Designing a minibinder against a Tanacetum cinerariifolium RNA-directed DNA polymerase

The surface that the binder covered was a stretch of helices, with adjoining strands and loops, on a sequence from an RNA-directed DNA polymerase of Tanacetum cinerariifolium. The binder was a 70-residue chain of two helices joined by an acidic loop.

Target sequence: MQTQTSNTLHNAIMEAGSKDRPPMLAPGNYVQWKSRIKRYIDTKPNHELIHYCLENPPYELGWKDKRVPNSDGNLTTTTERVFETYKNVTQDIRDQLNTEAEAVQIILTGIDNDIYSTVNACPNACEIWKAIERLKQGESINVQDL

Starting binder: NLEEFEEIRKAFKEELSEKEKLLQEFEDDDDDDDDDRNEALLKLLREYFIVKREYMQIQKQLNQFLKANQ

The binder's second helix ran from the target's A16, past I13 and A101, to L61 and F83, while its first helix touched the target's T8, W63 and F83. All structures and binding outcomes here were predicted by computer, and none was measured. Each trial made one or two swaps in the incumbent, the best design up to that point.

The first trial made the swap I50V, where isoleucine had rested against the target's Y86 and A101. The variant's predicted association with the target was on par with the starting design's, so the swap was not kept. Valine reached Y86 but not A101, a loss that apparently mattered little.

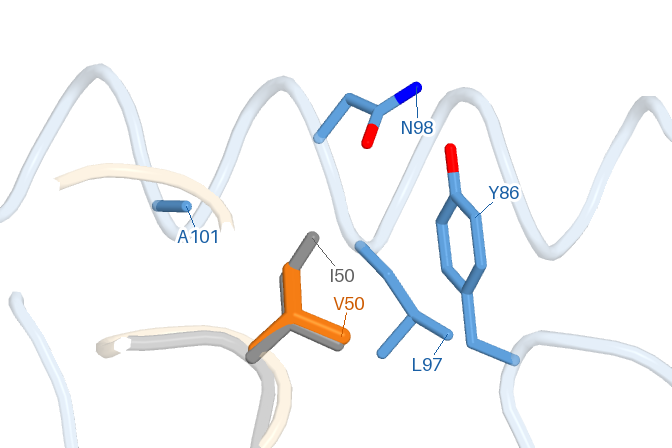
I50V near the target's Y86, L97, N98 and A101, with the old side chain in gray, the new one in orange and target residues in blue. Only one of the repeated predictions is pictured each time, with dashes for its possible hydrogen bonds; some don't hold up in repeat predictions, and the text doesn't count them.

Next came I58R, replacing an isoleucine that lay against the target's F83. Set against the incumbent, the variant was predicted to bind more weakly and was dropped. Arginine still touched F83, but the binder's F12 lost the target's T85. A charged side chain was probably a poorer partner for the aromatic ring.

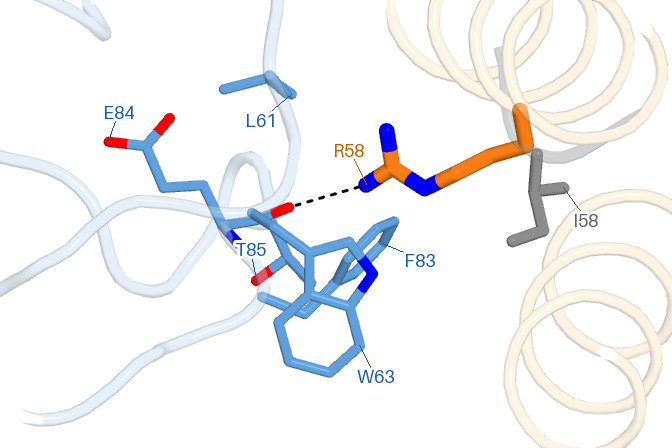
I58R beside the target's L61, W63 and F83.

R53L replaced an arginine that touched the target's P58. The computed call was that binding went up, and this variant became the incumbent. Leucine kept the P58 contact, and the binder's Q57 gained a hydrogen bond to the backbone of the target's Y59. A compact nonpolar group may have suited the proline ring better and let the neighboring helix turn settle against the loop.

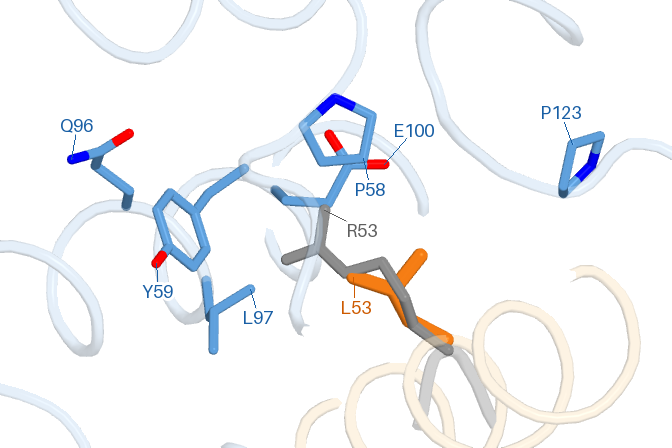
R53L with the target's P58, Y59 and L97.

The fourth trial paired D32N with E54F. The binder's D32 had no lasting target contact, while its E54 touched the target's L61 and hydrogen-bonded to the backbone of Y86. In silico, the pair left affinity about unchanged and was not kept. N32 stayed uninvolved. Phenylalanine lay against the target's L61, Y86 and L97, and this nonpolar contact perhaps offset the missing hydrogen bond and the first helix's lost contacts with the target's W63 and T85.

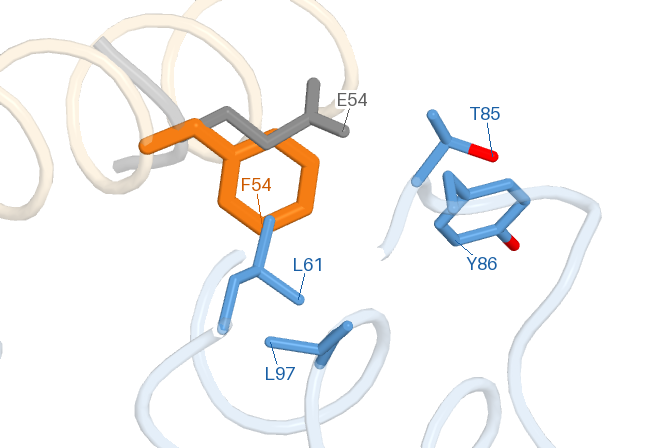
E54F among the target's L61, Y86 and L97.

F49Y and Q57H followed. The phenylalanine sat among the target's I13, A101, V104, Q105 and L108, and the glutamine bonded to the target backbone at Y59 and L61. With both swaps in place, predicted binding stayed level, and the incumbent remained. Tyrosine held all those contacts except Q105, while histidine kept the L61 bond and leaned against the target's E60. Each seemed to preserve most of its predecessor's role.

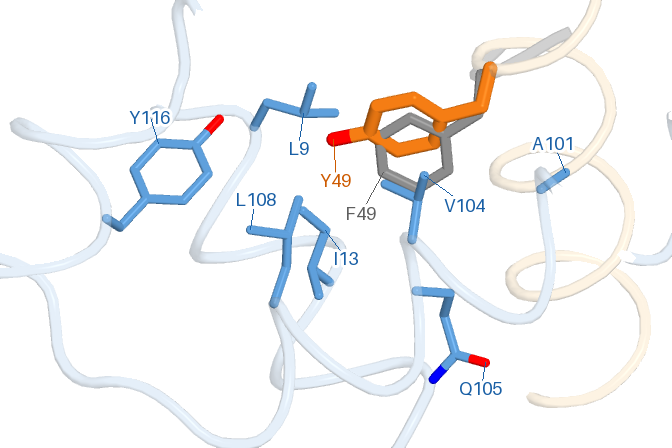
F49Y with the target's I13, A101, V104 and L108.

The sixth trial combined R46Q and I58K. The arginine lay against the target's A101, formed a salt bridge with E102 and hydrogen-bonded to Q105, while the isoleucine met F83. Modelled binding came out weaker than the incumbent's, and the pair was discarded. Glutamine only grazed the target's N98 and A101. Lysine retained F83 and bonded to the target backbone at E84. This trial alone could not assign the loss to either swap.

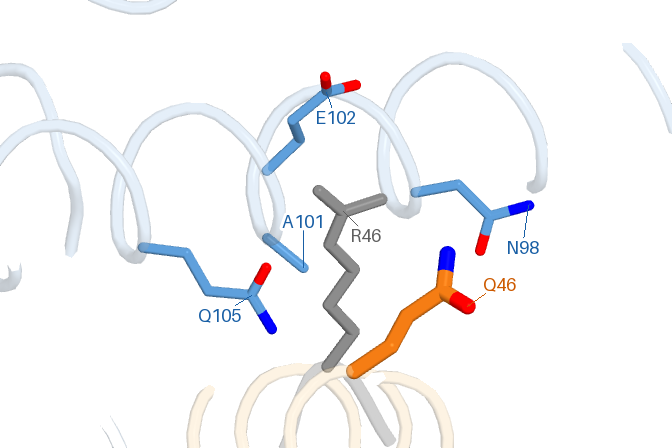
R46Q near the target's A101, E102 and Q105.

I58K was then tested alone, again replacing the isoleucine beside the target's F83. Its predicted association was disfavored relative to the incumbent's, and it was dropped. Lysine still reached F83, as arginine had, which suggested that this site preferred a nonpolar side chain to a positive one. This swap could have accounted for the previous loss, leaving the effect of R46Q uncertain.

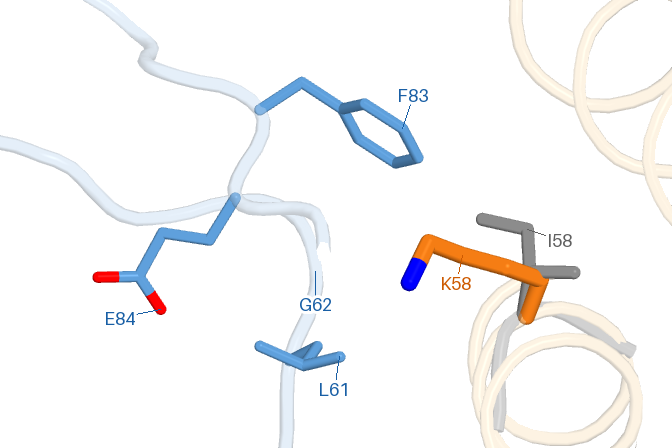
I58K beside the target's L61 and F83.

E54Y and Q57F together replaced residues that hydrogen-bonded to the target backbone, the glutamate at Y86 and the glutamine at Y59 and L61. Against the incumbent, this variant was predicted to bind far more weakly and was rejected. The binder shifted on the target. Tyrosine bonded to the target backbone at E84 and T85, and phenylalanine spread along the target's P58 to L61, but the original bonds vanished, as did one from the binder's Q61. The two rings together were probably too bulky for the original fit.

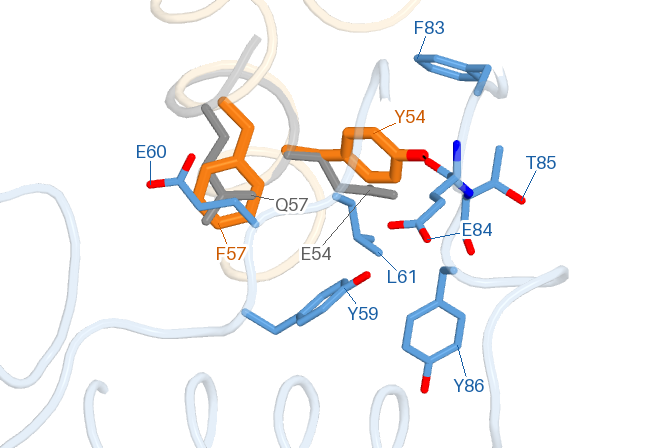
Q57F and E54Y with the target's Y59, L61, F83, T85 and Y86.

The ninth trial made A40K and F49W. The alanine had no regular target partner, and the phenylalanine occupied the patch around the target's I13, V104 and L108. Here the prediction was that binding improved, and both swaps entered the incumbent. K40 stayed clear of the target. Tryptophan kept the nonpolar contacts and hydrogen-bonded to the target's Q105, while the binder's L41 and L45 gained the target's A12, although its D35 lost a salt bridge to the target's K19. The larger ring may have filled the patch better, but lysine could also have helped by stabilizing the binder.

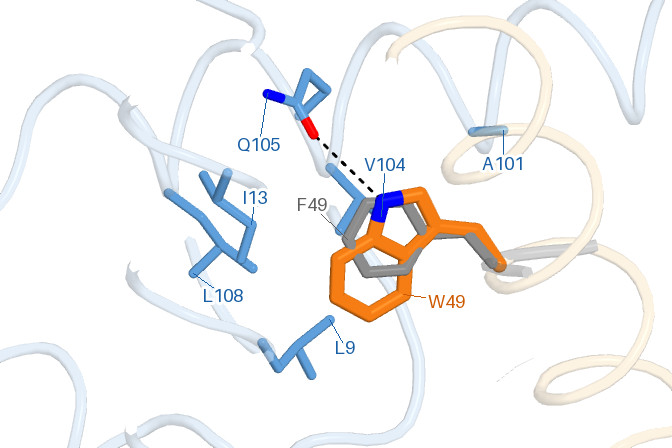
F49W among the target's I13, V104, Q105 and L108.

L23Y was tried with E54L. The leucine only brushed the target's T8, L9 and A12, and the glutamate still met L61 and the Y86 backbone. In silico, the pair lowered affinity sharply and was not kept. Tyrosine settled against the target's A12, displacing the contact made there by the binder's E27. L54 touched the target's L61 and L97 but not Y86. The missing backbone bond was an insufficient explanation, since the E54F variant had lost it without a predicted penalty. Crowding by tyrosine or loss of all contact with Y86 may have mattered.

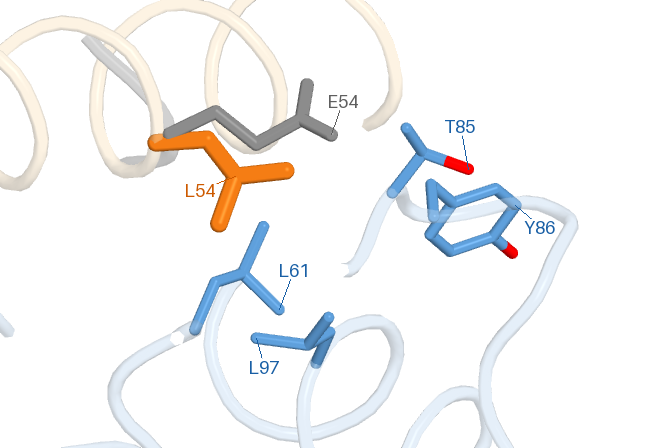
E54L with the target's L61, Y86 and L97.

L42S replaced a leucine lying against the target's A16 and Q105. With serine in place, computed binding held level, and the incumbent stood. Serine made only glancing contact with A16, suggesting that the leucine contributed little.

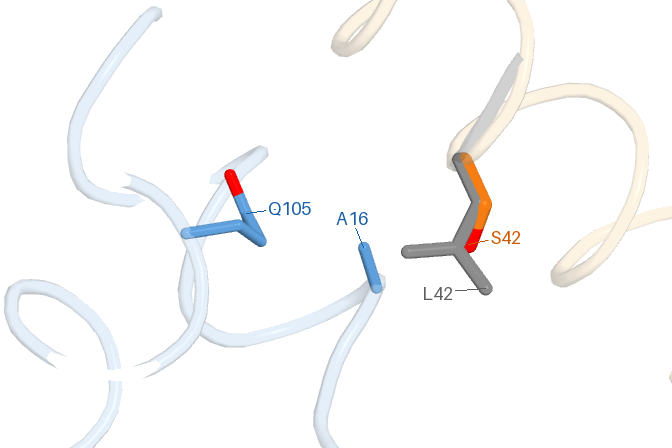
L42S near the target's A16 and Q105.

The twelfth trial joined F12M to K52T. The phenylalanine touched the target's F83 and T85, and the lysine hydrogen-bonded to the target backbone at N120. Predicted binding came out weaker than the incumbent's, so neither swap was kept. Methionine retained only F83, and the shorter threonine held no lasting contact. Either loss could have been responsible.

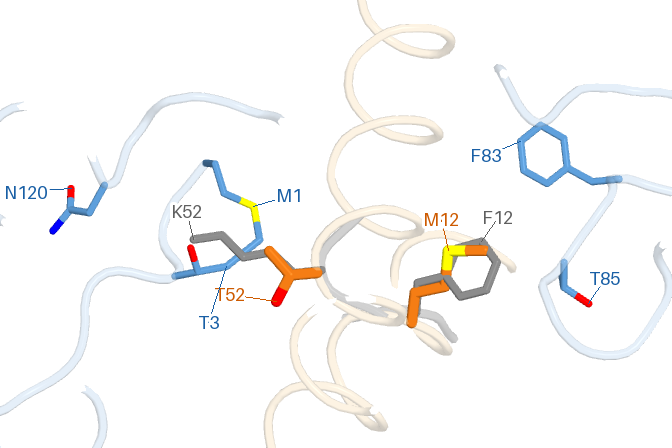
F12M and K52T with the target's F83, T85 and N120.

F5I and K60G came next. By now the phenylalanine only skimmed the target's W63, while the lysine formed a salt bridge with the target's E60. The predicted association matched the incumbent's, and the pair was left behind. Isoleucine likewise skimmed W63, and glycine gave up the salt bridge, which was apparently dispensable in this combination.

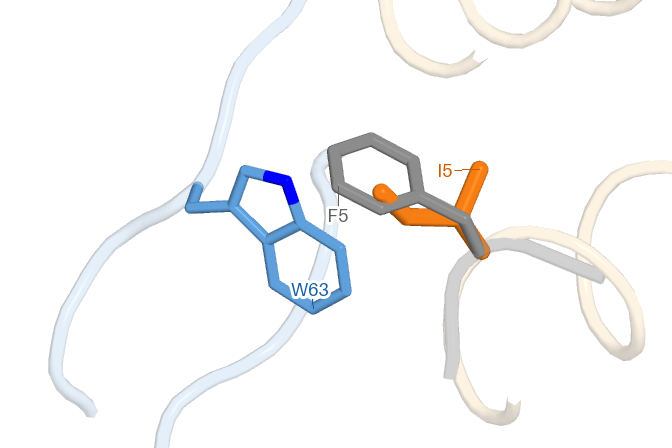
F5I beside the target's W63.

The fourteenth trial made F5Y and E27M. The phenylalanine lightly touched the target's W63, and the glutamate lay against the target's A12, close to the like-charged E15. Compared with the incumbent, the variant was predicted to bind more tightly, and it took over. Tyrosine still hardly met W63, whereas methionine lay across the target's T8, N11 and A12. Relief of charge repulsion and a broader contact offered a plausible reason, though neither swap was tested alone.

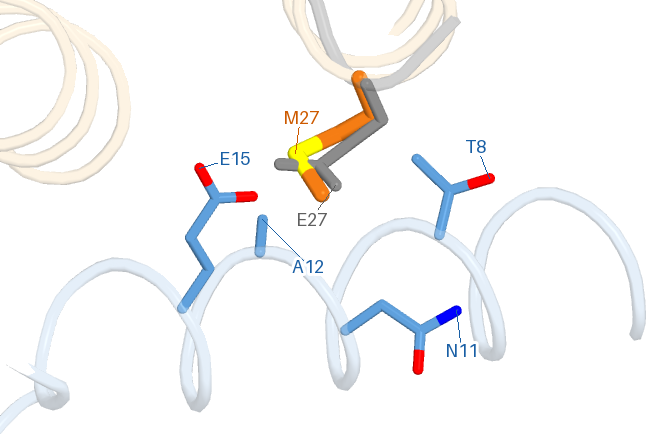
E27M with the target's T8, N11, A12 and E15.

E15P and L42M then changed the binder's own E15, which had no steady partner on the target, and the leucine beside the target's A16. The computed call was a steep drop in binding, and the variant was discarded. Methionine kept A16 and proline made no lasting contact, but the binder's N38 lost its backbone bond to the target's E15 and its contact with A16. Proline lacks the amide hydrogen that a helix needs, so distortion of the first helix was a likely, though unproven, cause.

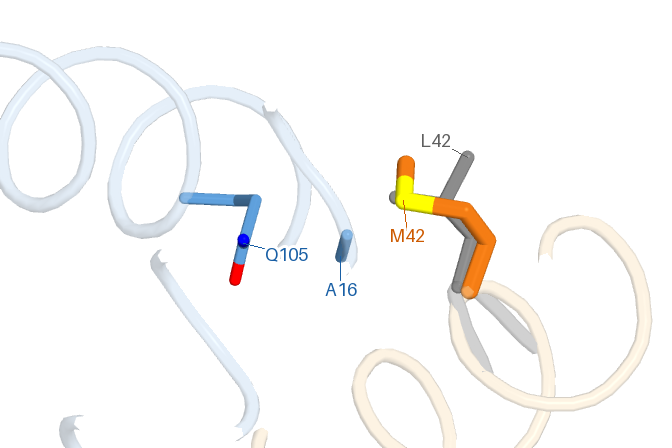
L42M near the target's A16 and Q105.

L41Y replaced a leucine nestled against the target's A12, E15 and A16. In silico, this single swap greatly lowered affinity and was rejected. Tyrosine lost A12, as did the binder's L23, and the binder's N38 lost both the target's K19 and its backbone bond to the target's E15. The ring was probably too large for this closely fitted spot.

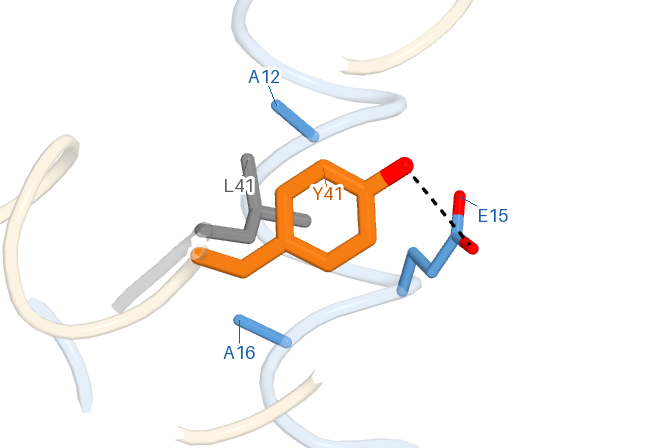
L41Y against the target's A12, E15 and A16.

L42S returned together with R46K. The leucine touched the target's A16, and the arginine now lay against the target's N98 and A101. With both in place, modelled binding stayed level, leaving the incumbent unchanged. Serine again just grazed A16, and lysine retained N98 alone. Arginine's particular shape seemed unnecessary here.

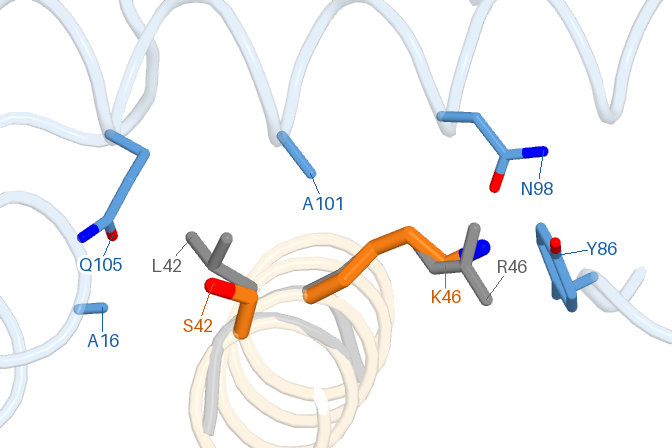
R46K and L42S with the target's A16, N98 and A101.

The eighteenth trial made L23I and W49F. The leucine touched the target's L9 and A12, and the tryptophan met L9, I13, A101, V104 and L108. Predicted binding came out about equal to the incumbent's, and the swaps were not adopted. Isoleucine kept only L9, while phenylalanine exchanged L9 for the target's Q105. This cautioned against crediting tryptophan alone for the earlier gain.

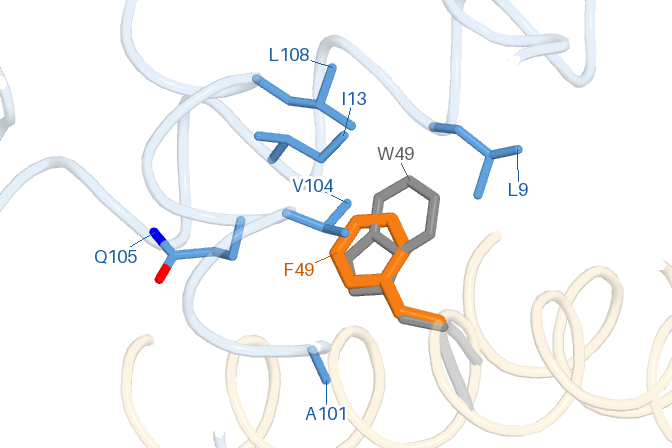
W49F among the target's L9, I13, V104 and L108.

The best design overall was the one from the fourteenth trial, carrying F5Y, E27M, A40K, F49W and R53L. It was predicted to bind far better than the starting design, with a confidently modelled interface.

Final binder: NLEEYEEIRKAFKEELSEKEKLLQEFMDDDDDDDDDRNEKLLKLLREYWIVKLEYMQIQKQLNQFLKANQ

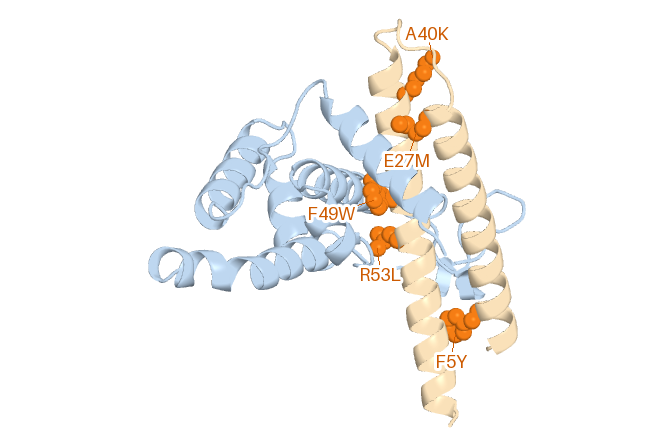
The final complex, with the target in pale blue, the binder in pale orange and side chains that differ from the start as orange spheres.

For this target, the predictions favored nonpolar side chains of fitting size along the binder's second helix: leucine at 41 against the target's A12 and A16, an aromatic ring at 49 over the target's I13, V104 and L108, leucine at 53 against the target's P58, and isoleucine at 58 against the target's F83. On paired evidence, they also favored methionine over glutamate at 27, near the target's E15. The binder's K52, E54 and Q57 supplied hydrogen bonds to the target backbone and, with its F12, seemed worth retaining, though their individual contributions were unresolved. Binder positions 5, 42, 46, 50 and 60 tolerated at least some change.

The predictions argued against a positive charge at binder position 58 and tyrosine at 41. They also disfavored aromatic rings at 54 and 57 together, L23Y combined with E54L, and, by inference, proline within the first helix.